# Variants of a nanobody designed against PRELI domain containing protein 3B

The target is PRELI domain containing protein 3B.

Target sequence: MKIWTSEHVFDHPWETVTTAAMQKYPNPMNPSVVGVDVLDRHIDASGKLHSHRLLSTEWGLPSIVKSIIGAARTKTYVQEHSVVDPVAKTMELKSTNISFTNMVSVDERLIYKPHPQDSEKTVLTQEAIITVKGVSLGSYLEGLMASTISSNANKGREAMEWVIHKLNAEIEELTASARGSIRTPMAAAAFVEK

Starting nanobody, numbered sequentially along the chain: EVQLVESGGGVVQPGGSLRLSCAASGFIFSFSYMYWYRQAAGIERELIARIYWGGHTNYVDSVKGRFTISRDNSENTMYLQMNSLRAEDTGLYYCAKAYFWDIPRENLDIWGQGTLVTVSS

The predicted pose of the binder on its target:
């Protein structure tokens, strides 16, 4: 069993970061995520938003790990449960692999909260618990998987910034068009509808 | 059925003020982004302000400092306080919504009748 932890601060408000987290896929930084399916979404009795998603990935393991454990398939599935509490301003994501569970377990937890000293910033805390089962090099393989998770977490944060840039650019593009065209009609259709 | 009903428009002189309302129903308001658009005669609708589902706001430069968007989640209502009105603010004002988890363009297909603001001397 290997535990990996990380903390990151986004220079963006919590609502923006949580929106980016929901709209993260597809993106060019995470090409291995090939499918996202919303299985269920509801609001509970306390007003929290629950979302259950299935993520389809083509890779979750380093090539050497796959060779050692004999995993021939290139596609894996991850189940994700997210809870958004609009009163406490928290978003928690829990995920687990549902592929290859006899050989490997990866449990992740992500928590997004406003920064305690700056409401224009958001703190992300991440934890992953990695267990490789039934092989003699289990601890070594867990270490390799932690390095892969660290690399994927960095790409995920880049993807978050990319989505946030797109969200902010919508307003900035309209502002720039309006500012540059005192006598030219402004087009709400920088967000052109189909 | 999603419904957005704008109100509070009228005729004012330059430098005047108006408060617009957007009454919302048929969707989960507390998890929705809300938008104000305006449409002057002969041009397409333009986005002027956005309020995040948690209250953070964005404005285009032409209204920044003059307009204030706000929301009351308990009343499912968004507001636009318009101060220091100018002739170029004349137009039909619409509200729109999107869930924070949705693809934005698909959720801007529903428009109300709008509320007319006329700024004339």
């Amino acid at each position: 069993m290997k535990i990996w932890t990380s903390e990151h601060v986004f220079d963006h408000p919590w609502e923006t970061v949580t929106t980016a987290a929901m709209q993260k896929y597809p993106n060019p930084m995470n090409p291995s995520v090939v499918g996202v399916d919303v299985l269920d979404r509801h609001i509970d009795a306390s007003g929290k938003l629950h979302s259950h998603r299935l993520l389809s990935t083509e890779w979750g393991l380093p090539s050497i790990v796959k060779s050692i454990i004999g995993a021939a398939r290139t596609k894996t599935y991850v189940q994700e449960h997210s809870v958004v509490d609009p009163v406490a301003k928290t978003m928690e994501l829990k995920s687990t692999n549902i592929s290859f569970t006899n050989m490997v377990s990866v449990d992740e937890r992500l928590i997004y909260k406003p920064h305690p000293q700056d409401s224009e910033k958001t703190v992300l805390t991440q934890e992953a618990i990695i267990t490789v089962k039934g092989v003699s090099l289990g601890s070594y393989l867990e270490g390799l998987m932690a390095s892969t998770i660290s690399s994927n977490a960095n790409k995920g944060r880049e993807a978050m910034e990319w989505v946030i840039h797109k969200l902010n650019a919508e307003i900035e593009e309209l502002t720039a068009s309006a500012r540059g065209s005192i006598r030219t009609p402004m087009a709400a259709a920088a967000f052109v509808e189909k | 059925e999603v419904q957005l009903v704008e109100s509070g428009g009228g005729v004012v002189q330059p430098g005047g003020s108006l408060r617009l309302s957007c009454a919302a129903s048929g969707f989960i308001f507390s998890f929705s982004y809300m938008y104000w658009y305006r449409q002057a005669a002969g041009i397409e609708r333009e986005l002027i302000a956005r309020i995040y589902w948690g209250g953070h706001t964005n404005y285009v430069d032409s209204v920044k400092g003059r307009f204030t968007i706000s929301r009351d989640n308990s009343e499912n209502t968004m507001y636009l306080q318009m101060n220091s009105l100018r002739a170029e603010d004349t137009g039909l004002y619409y509200c729109a919504k999107a869930y924070f988890w949705d693809i934005p363009r698909e959720n801007l297909d529903i428009w109300g009748q709008g509320t007319l603001v006329t700024v004339s001397s």

All structures and outcomes below are computational predictions, and none has been tested by experiment.

## Step 1: F100Y

The F100Y variant's engagement with the target is predicted to fade. In the starting design, which is the first template, Phe100 of CDR3 rests against target Thr18, Thr19, Met22, Leu49 and Val84, and its backbone hydrogen-bonds to target Gln23. The tyrosine variant cannot be placed reliably, perhaps because this largely nonpolar site accommodates an added hydroxyl poorly. Phe100 stays.

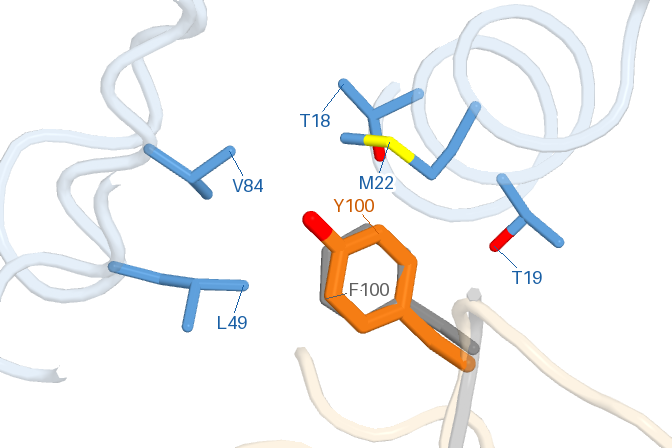
F100Y beside target Thr18, Thr19, Met22, Leu49 and Val84, with the old side chain gray, the new one orange and target residues blue. Here and below, any dashes link polar atoms that lie close in one sampled model; some don't hold up in repeat predictions, and the text doesn't count them.

## Step 2: Y52D/H56S

The Y52D/H56S variant's predicted affinity decreases sharply. In the template's CDR2, Tyr52 lies against target Glu15 and Thr16, hydrogen-bonding to the latter, while His56 touches target Pro13. No dependable binding geometry emerges for the variant. Aspartate may be repelled by target Glu15, but this step cannot separate the two changes, and neither is kept.

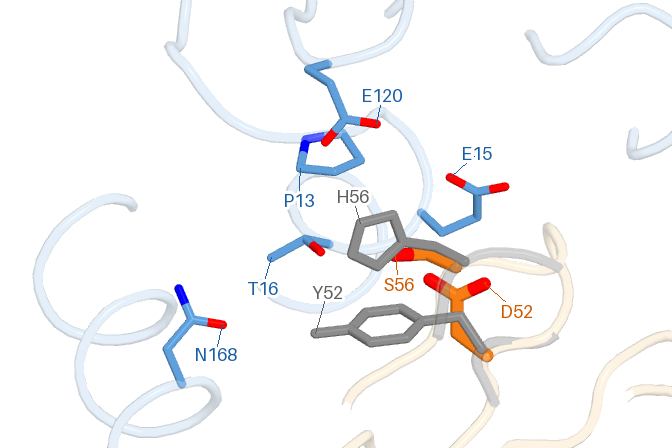
Y52D/H56S laid onto the template's pose, near target Pro13, Glu15 and Thr16.

## Step 3: F100S

F100S makes predicted binding much weaker, and the binder's position becomes uncertain. Serine is small and polar, so it probably leaves bare the surface around target Met22, Leu49 and Val84 that the phenyl ring covers. The template is unchanged.

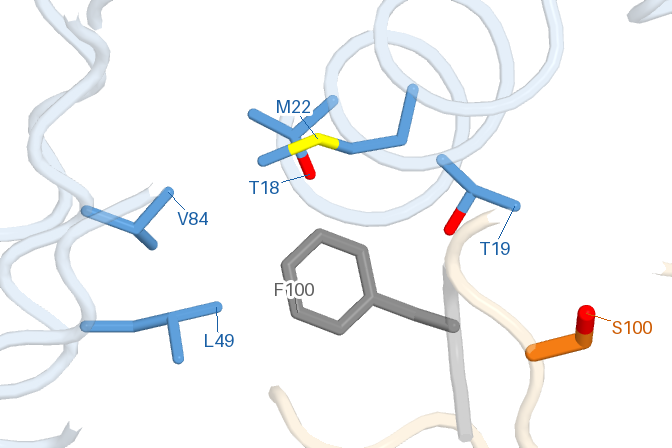
F100S superimposed on the template's pose, with target Thr18, Thr19, Met22, Leu49 and Val84.

## Step 4: W101D

Computationally, the binder carrying W101D binds less favorably than the template. Trp101 of CDR3 lies against target Met22, Arg41 and Leu49. Aspartate could in principle pair with the arginine, but the variant has no well-defined pose to support that idea. Loss of the broad indole surface is a plausible cause, and Trp101 is retained.

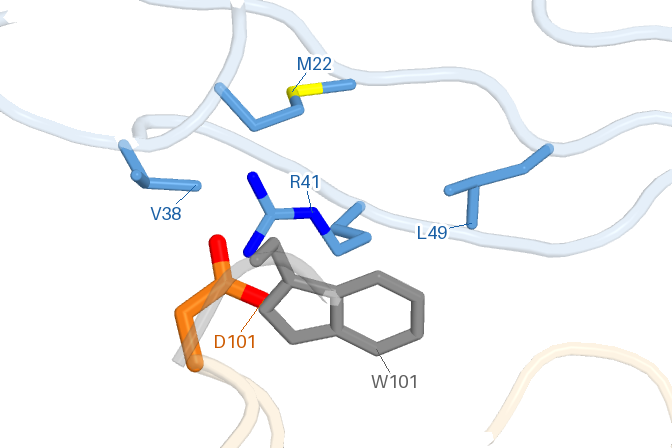
W101D laid onto the template's pose, near target Met22, Arg41 and Leu49.

## Step 5: W53V/D102G

The W53V/D102G variant's modelled engagement falls steeply. Trp53 of CDR2 covers target Trp14, Val84 and Pro86, and Asp102 of CDR3 makes a backbone hydrogen bond to target Gln23. The variant's placement is unresolved. Valine may be too short to cover that patch, and glycine may loosen CDR3, but their shares are unknown. Both changes are dropped.

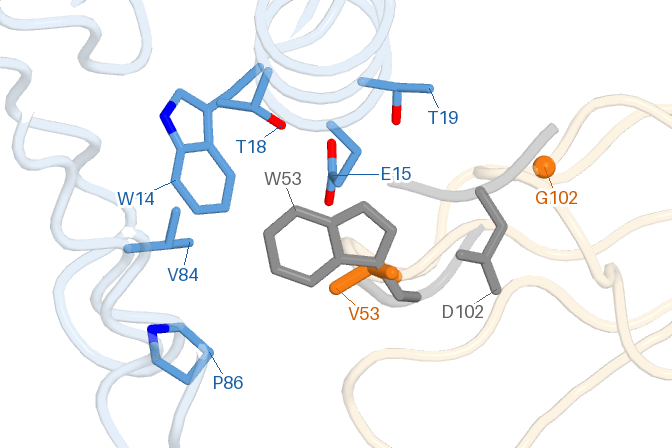
W53V/D102G overlaid on the template's pose, with target residues including Trp14, Val84 and Pro86.

## Step 6: F31Y

The F31Y variant's predicted affinity is roughly maintained. Phe31 of CDR1 contacts target Ile43, Leu49 and Pro86. Tyrosine keeps the first two and hydrogen-bonds to the target backbone at Gly47 and Leu49. The binder also moves, drawing its Phe100 away from target Thr18 and Val84, so gains and losses may cancel. The template keeps Phe31.

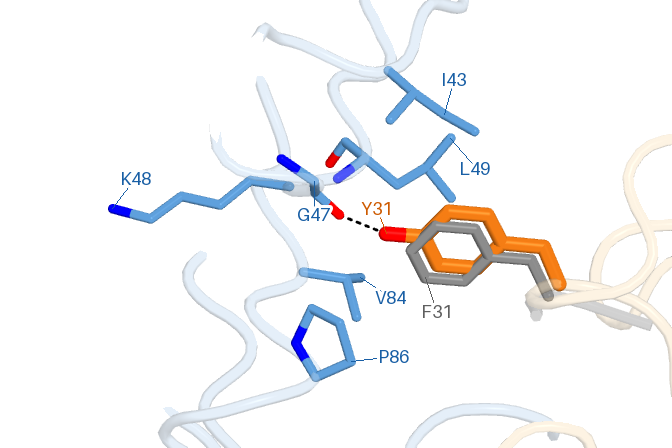
F31Y among target Ile43, Gly47, Leu49 and Pro86.

## Step 7: F100L

F100L makes predicted binding stronger. Leucine preserves the contact with target Met22 and the backbone hydrogen bond to target Gln23, while giving up the ring's other contacts. Elsewhere, binder Trp53 now reaches target Thr18, and binder Arg105 meets target Glu170. A smaller side chain that is still hydrophobic may let its neighbors settle more closely. This variant becomes the template.

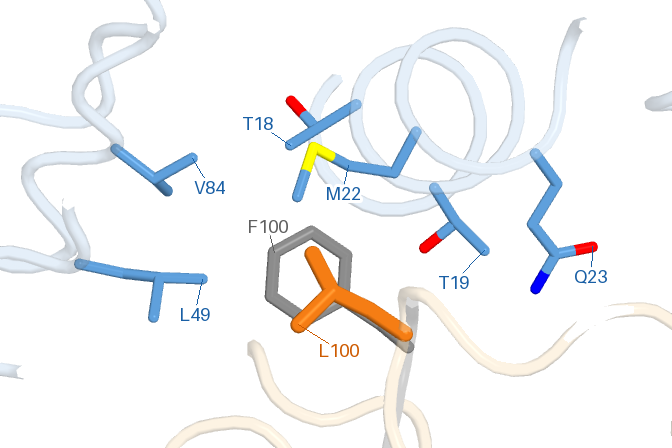
F100L with target Thr18, Thr19, Met22, Gln23, Leu49 and Val84.

## Step 8: W101E

Computationally, the binder carrying W101E binds far less favorably than the template, with no trustworthy pose. Glutamate reaches farther than aspartate, yet it too puts a charge where the indole meets target Met22 and Leu49. Those nonpolar side chains would do little to repay the cost of stripping water from a carboxylate. The change is discarded.

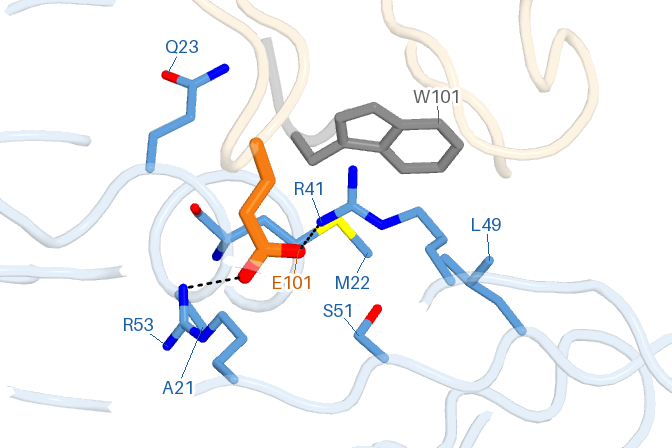
W101E near target Met22, Arg41 and Leu49.

## Step 9: Y33L/L100Y

The Y33L/L100Y variant's engagement is expected to weaken. Tyr33 of CDR1 contacts and hydrogen-bonds to target Thr19, whereas leucine only grazes target Thr19 and Leu167. Binder Tyr100 lies against target Thr19, Met22 and Gln23, but the pose moves and binder positions 100 and 102 both lose their backbone bonds to Gln23. New contacts, such as binder Ile28 with target Arg41, apparently do not compensate. Either change could be responsible, and neither is adopted.

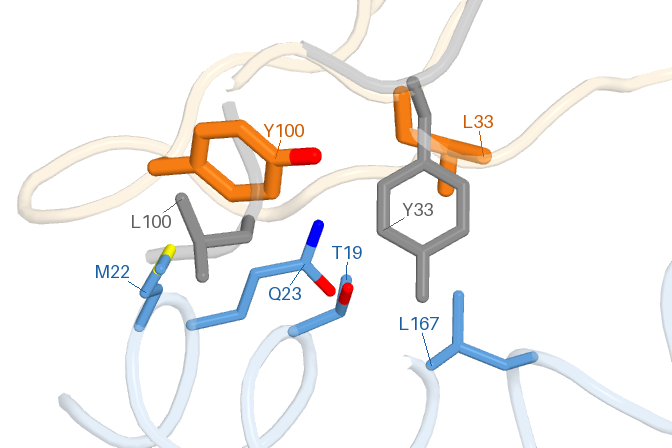
Y33L/L100Y with target Thr19, Met22, Gln23 and Leu167, the old binder laid onto the new pose.

## Step 10: Y52G/I103H

The Y52G/I103H variant's predicted affinity increases. In CDR2, glycine removes the ring that lay against target Glu15 and Thr16. The binder repositions, and Glu15 gains hydrogen bonds from binder Tyr33 and the backbones of binder Trp53 and His56. In CDR3, Ile103 only brushes target Gln23, while histidine contacts and hydrogen-bonds to target Glu170. Some contacts with target Ile171 and Thr175 are lost.

Removing the ring may let the Glu15 carboxylate approach the CDR2 backbone, although the benefit cannot be assigned to either change alone. Both enter the template.

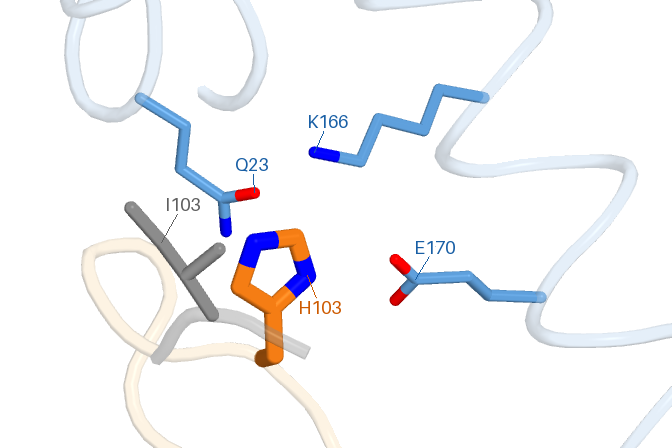
I103H with target Gln23, Lys166 and Glu170, the old binder laid onto the new pose.

## Step 11: H56L/W101E

H56L/W101E makes modelled binding much weaker. In a shifted pose, binder Leu56 touches target Glu15 without the backbone hydrogen bond that His56 makes. Binder Glu101 forms a salt bridge with target Arg41 and still meets target Met22, but loses target Leu49. The salt bridge does not rescue the pair, consistent with the cost of W101E alone in step 8. The template stands.

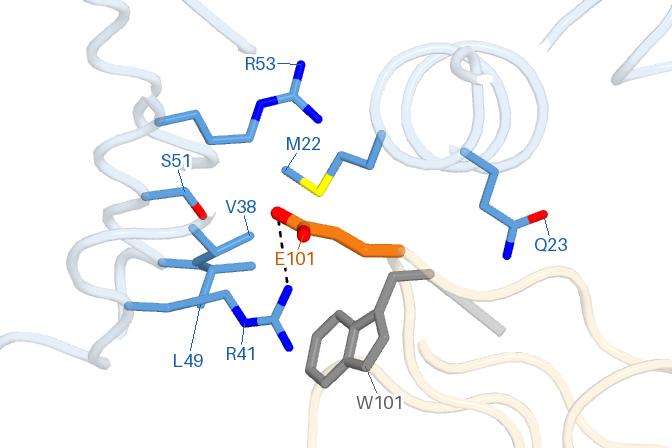
W101E with surrounding target residues, including Met22, Arg41 and Leu49.

## Step 12: W101L

Computationally, the binder carrying W101L compares very unfavorably with the template and cannot be positioned with confidence. Leucine is nonpolar, so hydrophobicity alone seems insufficient beside target Met22, Arg41 and Leu49. The site probably favors the size and flat face of an indole, which can also stack against arginine. Trp101 remains.

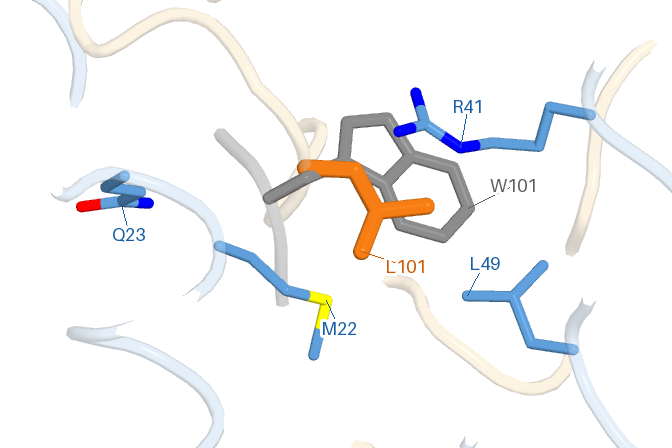
W101L beside target Met22, Gln23, Arg41 and Leu49.

## Step 13: T57A

The T57A variant's predicted engagement remains about steady. Neither threonine nor alanine at this CDR2 position makes a persistent contact with the target, which may explain the tolerance even though the binder's pose changes. The template retains Thr57.

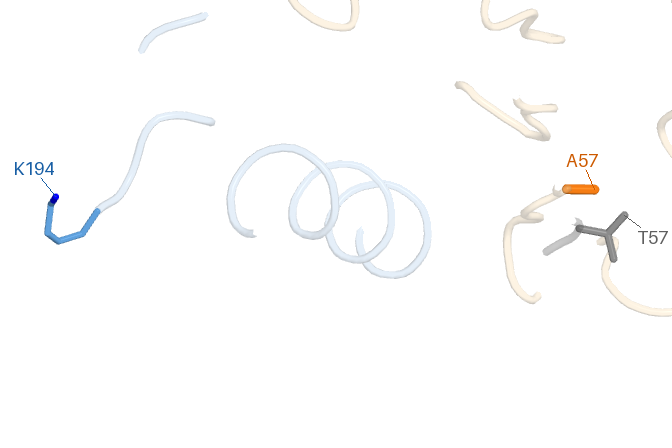
T57A shown with target Lys194.

## Step 14: H56S

The H56S variant's computed affinity increases. Serine keeps the backbone hydrogen bond to target Glu15 and adds one from its side chain. The pose adjusts, and binder Asn58 regains contact with target Ile171. A short hydroxyl side chain appears well suited to a carboxylate already held close to the loop. The same change accompanied a large loss in step 2, suggesting that Y52D or the earlier context was at fault there. Ser56 joins the template.

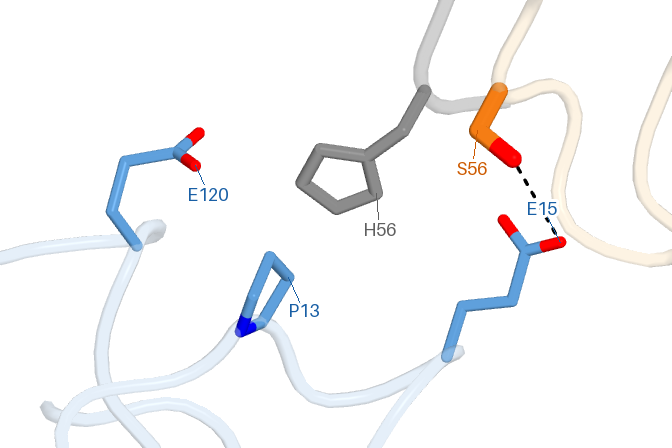
H56S near target Pro13, Glu15 and Glu120.

## Step 15: G54K

G54K makes predicted binding far weaker, leaving no reliable pose. Gly54 of CDR2 hydrogen-bonds through its backbone to target Glu15. Although lysine is complementary in charge, its side chain may crowd the site or disfavor a loop conformation that glycine adopts easily. Gly54 is kept.

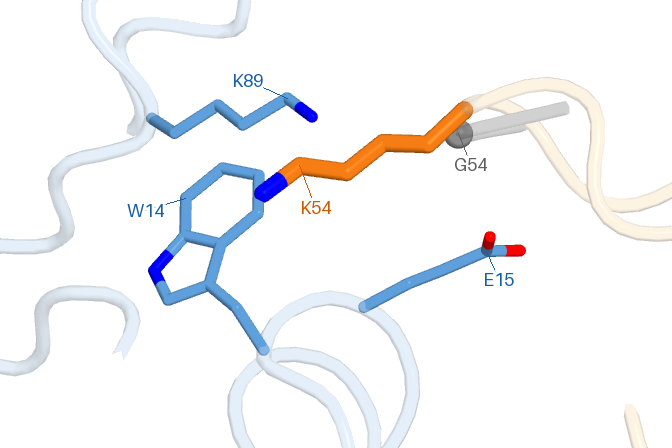
G54K laid onto the template's pose, with target Trp14, Glu15 and Lys89.

## Step 16: G52N/W101F

Computationally, the binder carrying G52N/W101F binds much less well than the template. Binder Asn52, like glycine, scarcely meets target Glu15, but binder Trp53 and Ser56 lose their hydrogen bonds to that residue. Binder Phe101 keeps the tryptophan's contacts with target Arg41 and Leu49 and also touches target Met22. Asparagine may disturb the CDR2 network, though the smaller ring at 101 could also contribute. Neither change is carried forward.

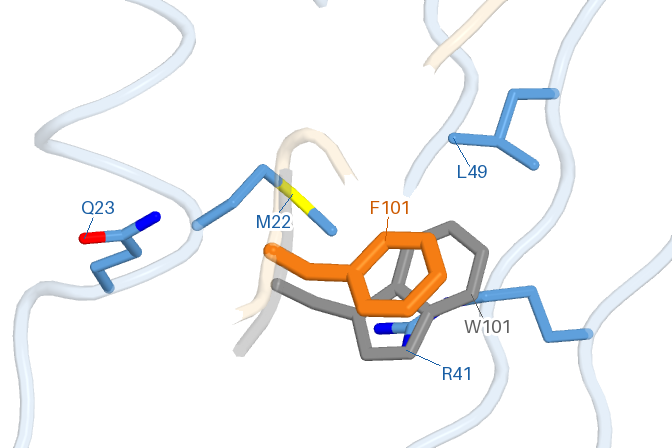
W101F beside target Met22, Gln23, Arg41 and Leu49.

## Step 17: P104R

The P104R variant's engagement is predicted to fade markedly. Pro104 of CDR3 rests on target Glu170, whereas arginine finds no lasting partner despite that nearby negative charge. The binder shifts, losing the salt bridge from its Asp61 to target Arg179, the contact from its Leu100 to target Met22 and the backbone bond from its Asp102 to target Gln23. Proline may hold CDR3 in shape, and it stays.

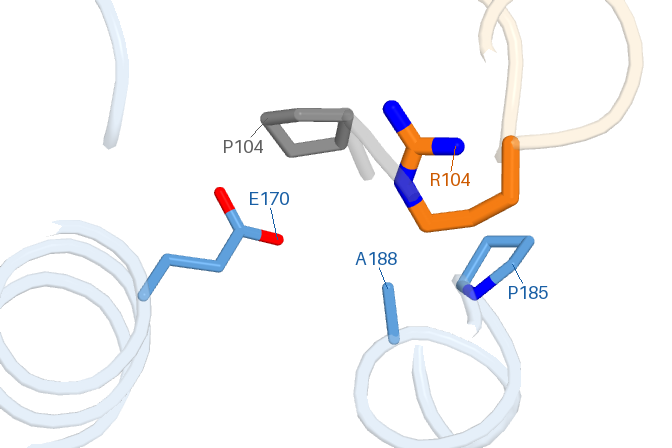
P104R with target Glu170, Pro185 and Ala188, the old binder laid onto the new pose.

## Step 18: G55A/L100E

The G55A/L100E variant's predicted affinity decreases greatly. Position 55 of CDR2 only skims target Glu15 before and after. Binder Glu100 forms a salt bridge with target Arg41, abandoning leucine's contacts with target Thr19, Met22 and Gln23. In the altered pose, binder Trp101 gains a backbone bond to Gln23, but binder Asp102 loses its own, and binder Asp61 parts from target Arg179. Lost hydrophobic packing is a likely cause, though alanine may also strain CDR2. Both changes are rejected.

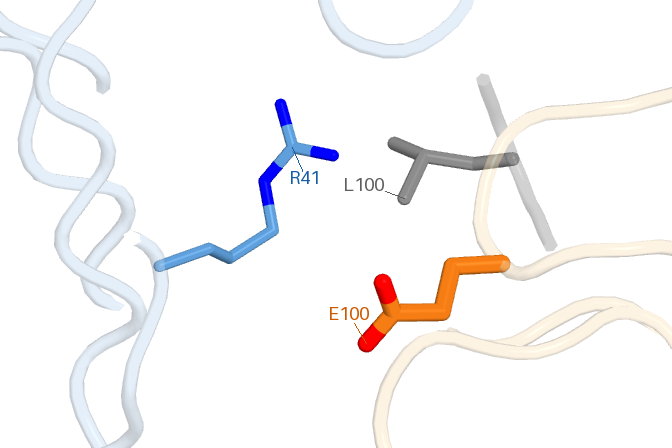
L100E with target Arg41, the old binder laid onto the new pose.

## Final design and target preferences

The best design carries Y52G/H56S/F100L/I103H. It is predicted to bind far better than the starting nanobody, and its interface is modelled with moderate confidence.

Final sequence: EVQLVESGGGVVQPGGSLRLSCAASGFIFSFSYMYWYRQAAGIERELIARIGWGGSTNYVDSVKGRFTISRDNSENTMYLQMNSLRAEDTGLYYCAKAYLWDHPRENLDIWGQGTLVTVSS

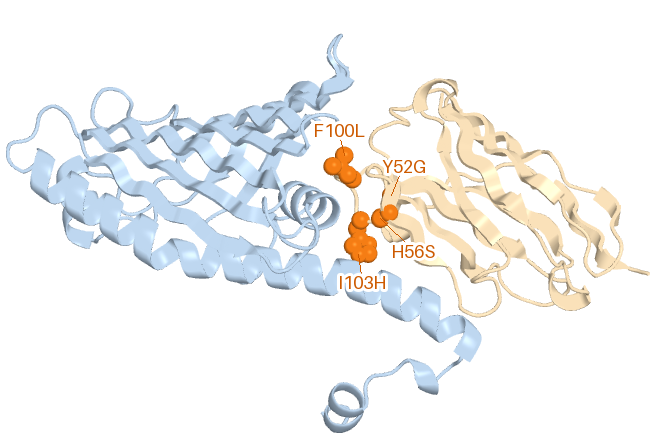
The final complex, with the target pale blue, the binder pale orange and side chains that differ from the start as orange spheres.

In CDR3, the predictions favor a medium-sized hydrophobic residue at 100, against target Thr19 and Met22, and tryptophan at 101, against target Arg41 and Leu49. Backbone bonds from binder 100 and 102 hold target Gln23, and proline at 104 meets target Glu170. Binder His103 is less certain, since it is never tested alone and its bond to Glu170 is not among the final contacts.

In CDR2, they favor small residues around target Glu15: glycine at 54, serine at 56 and probably glycine at 52. Binder Trp53 and Tyr33 adjoin this site and hydrogen-bond to target Thr19, though each is varied only in a pair. Phenylalanine and tyrosine serve about equally at binder 31, beside target Ile43 and Leu49, and binder 57 tolerates alanine.

The predictions disfavor polar residues at binder 100, acidic residues or leucine at 101, and long basic side chains at 54 or 104. Every variant that introduces a full charge fares worse, even when a salt bridge forms, which suggests that nonpolar fit and loop shape matter more at these positions than charge pairing.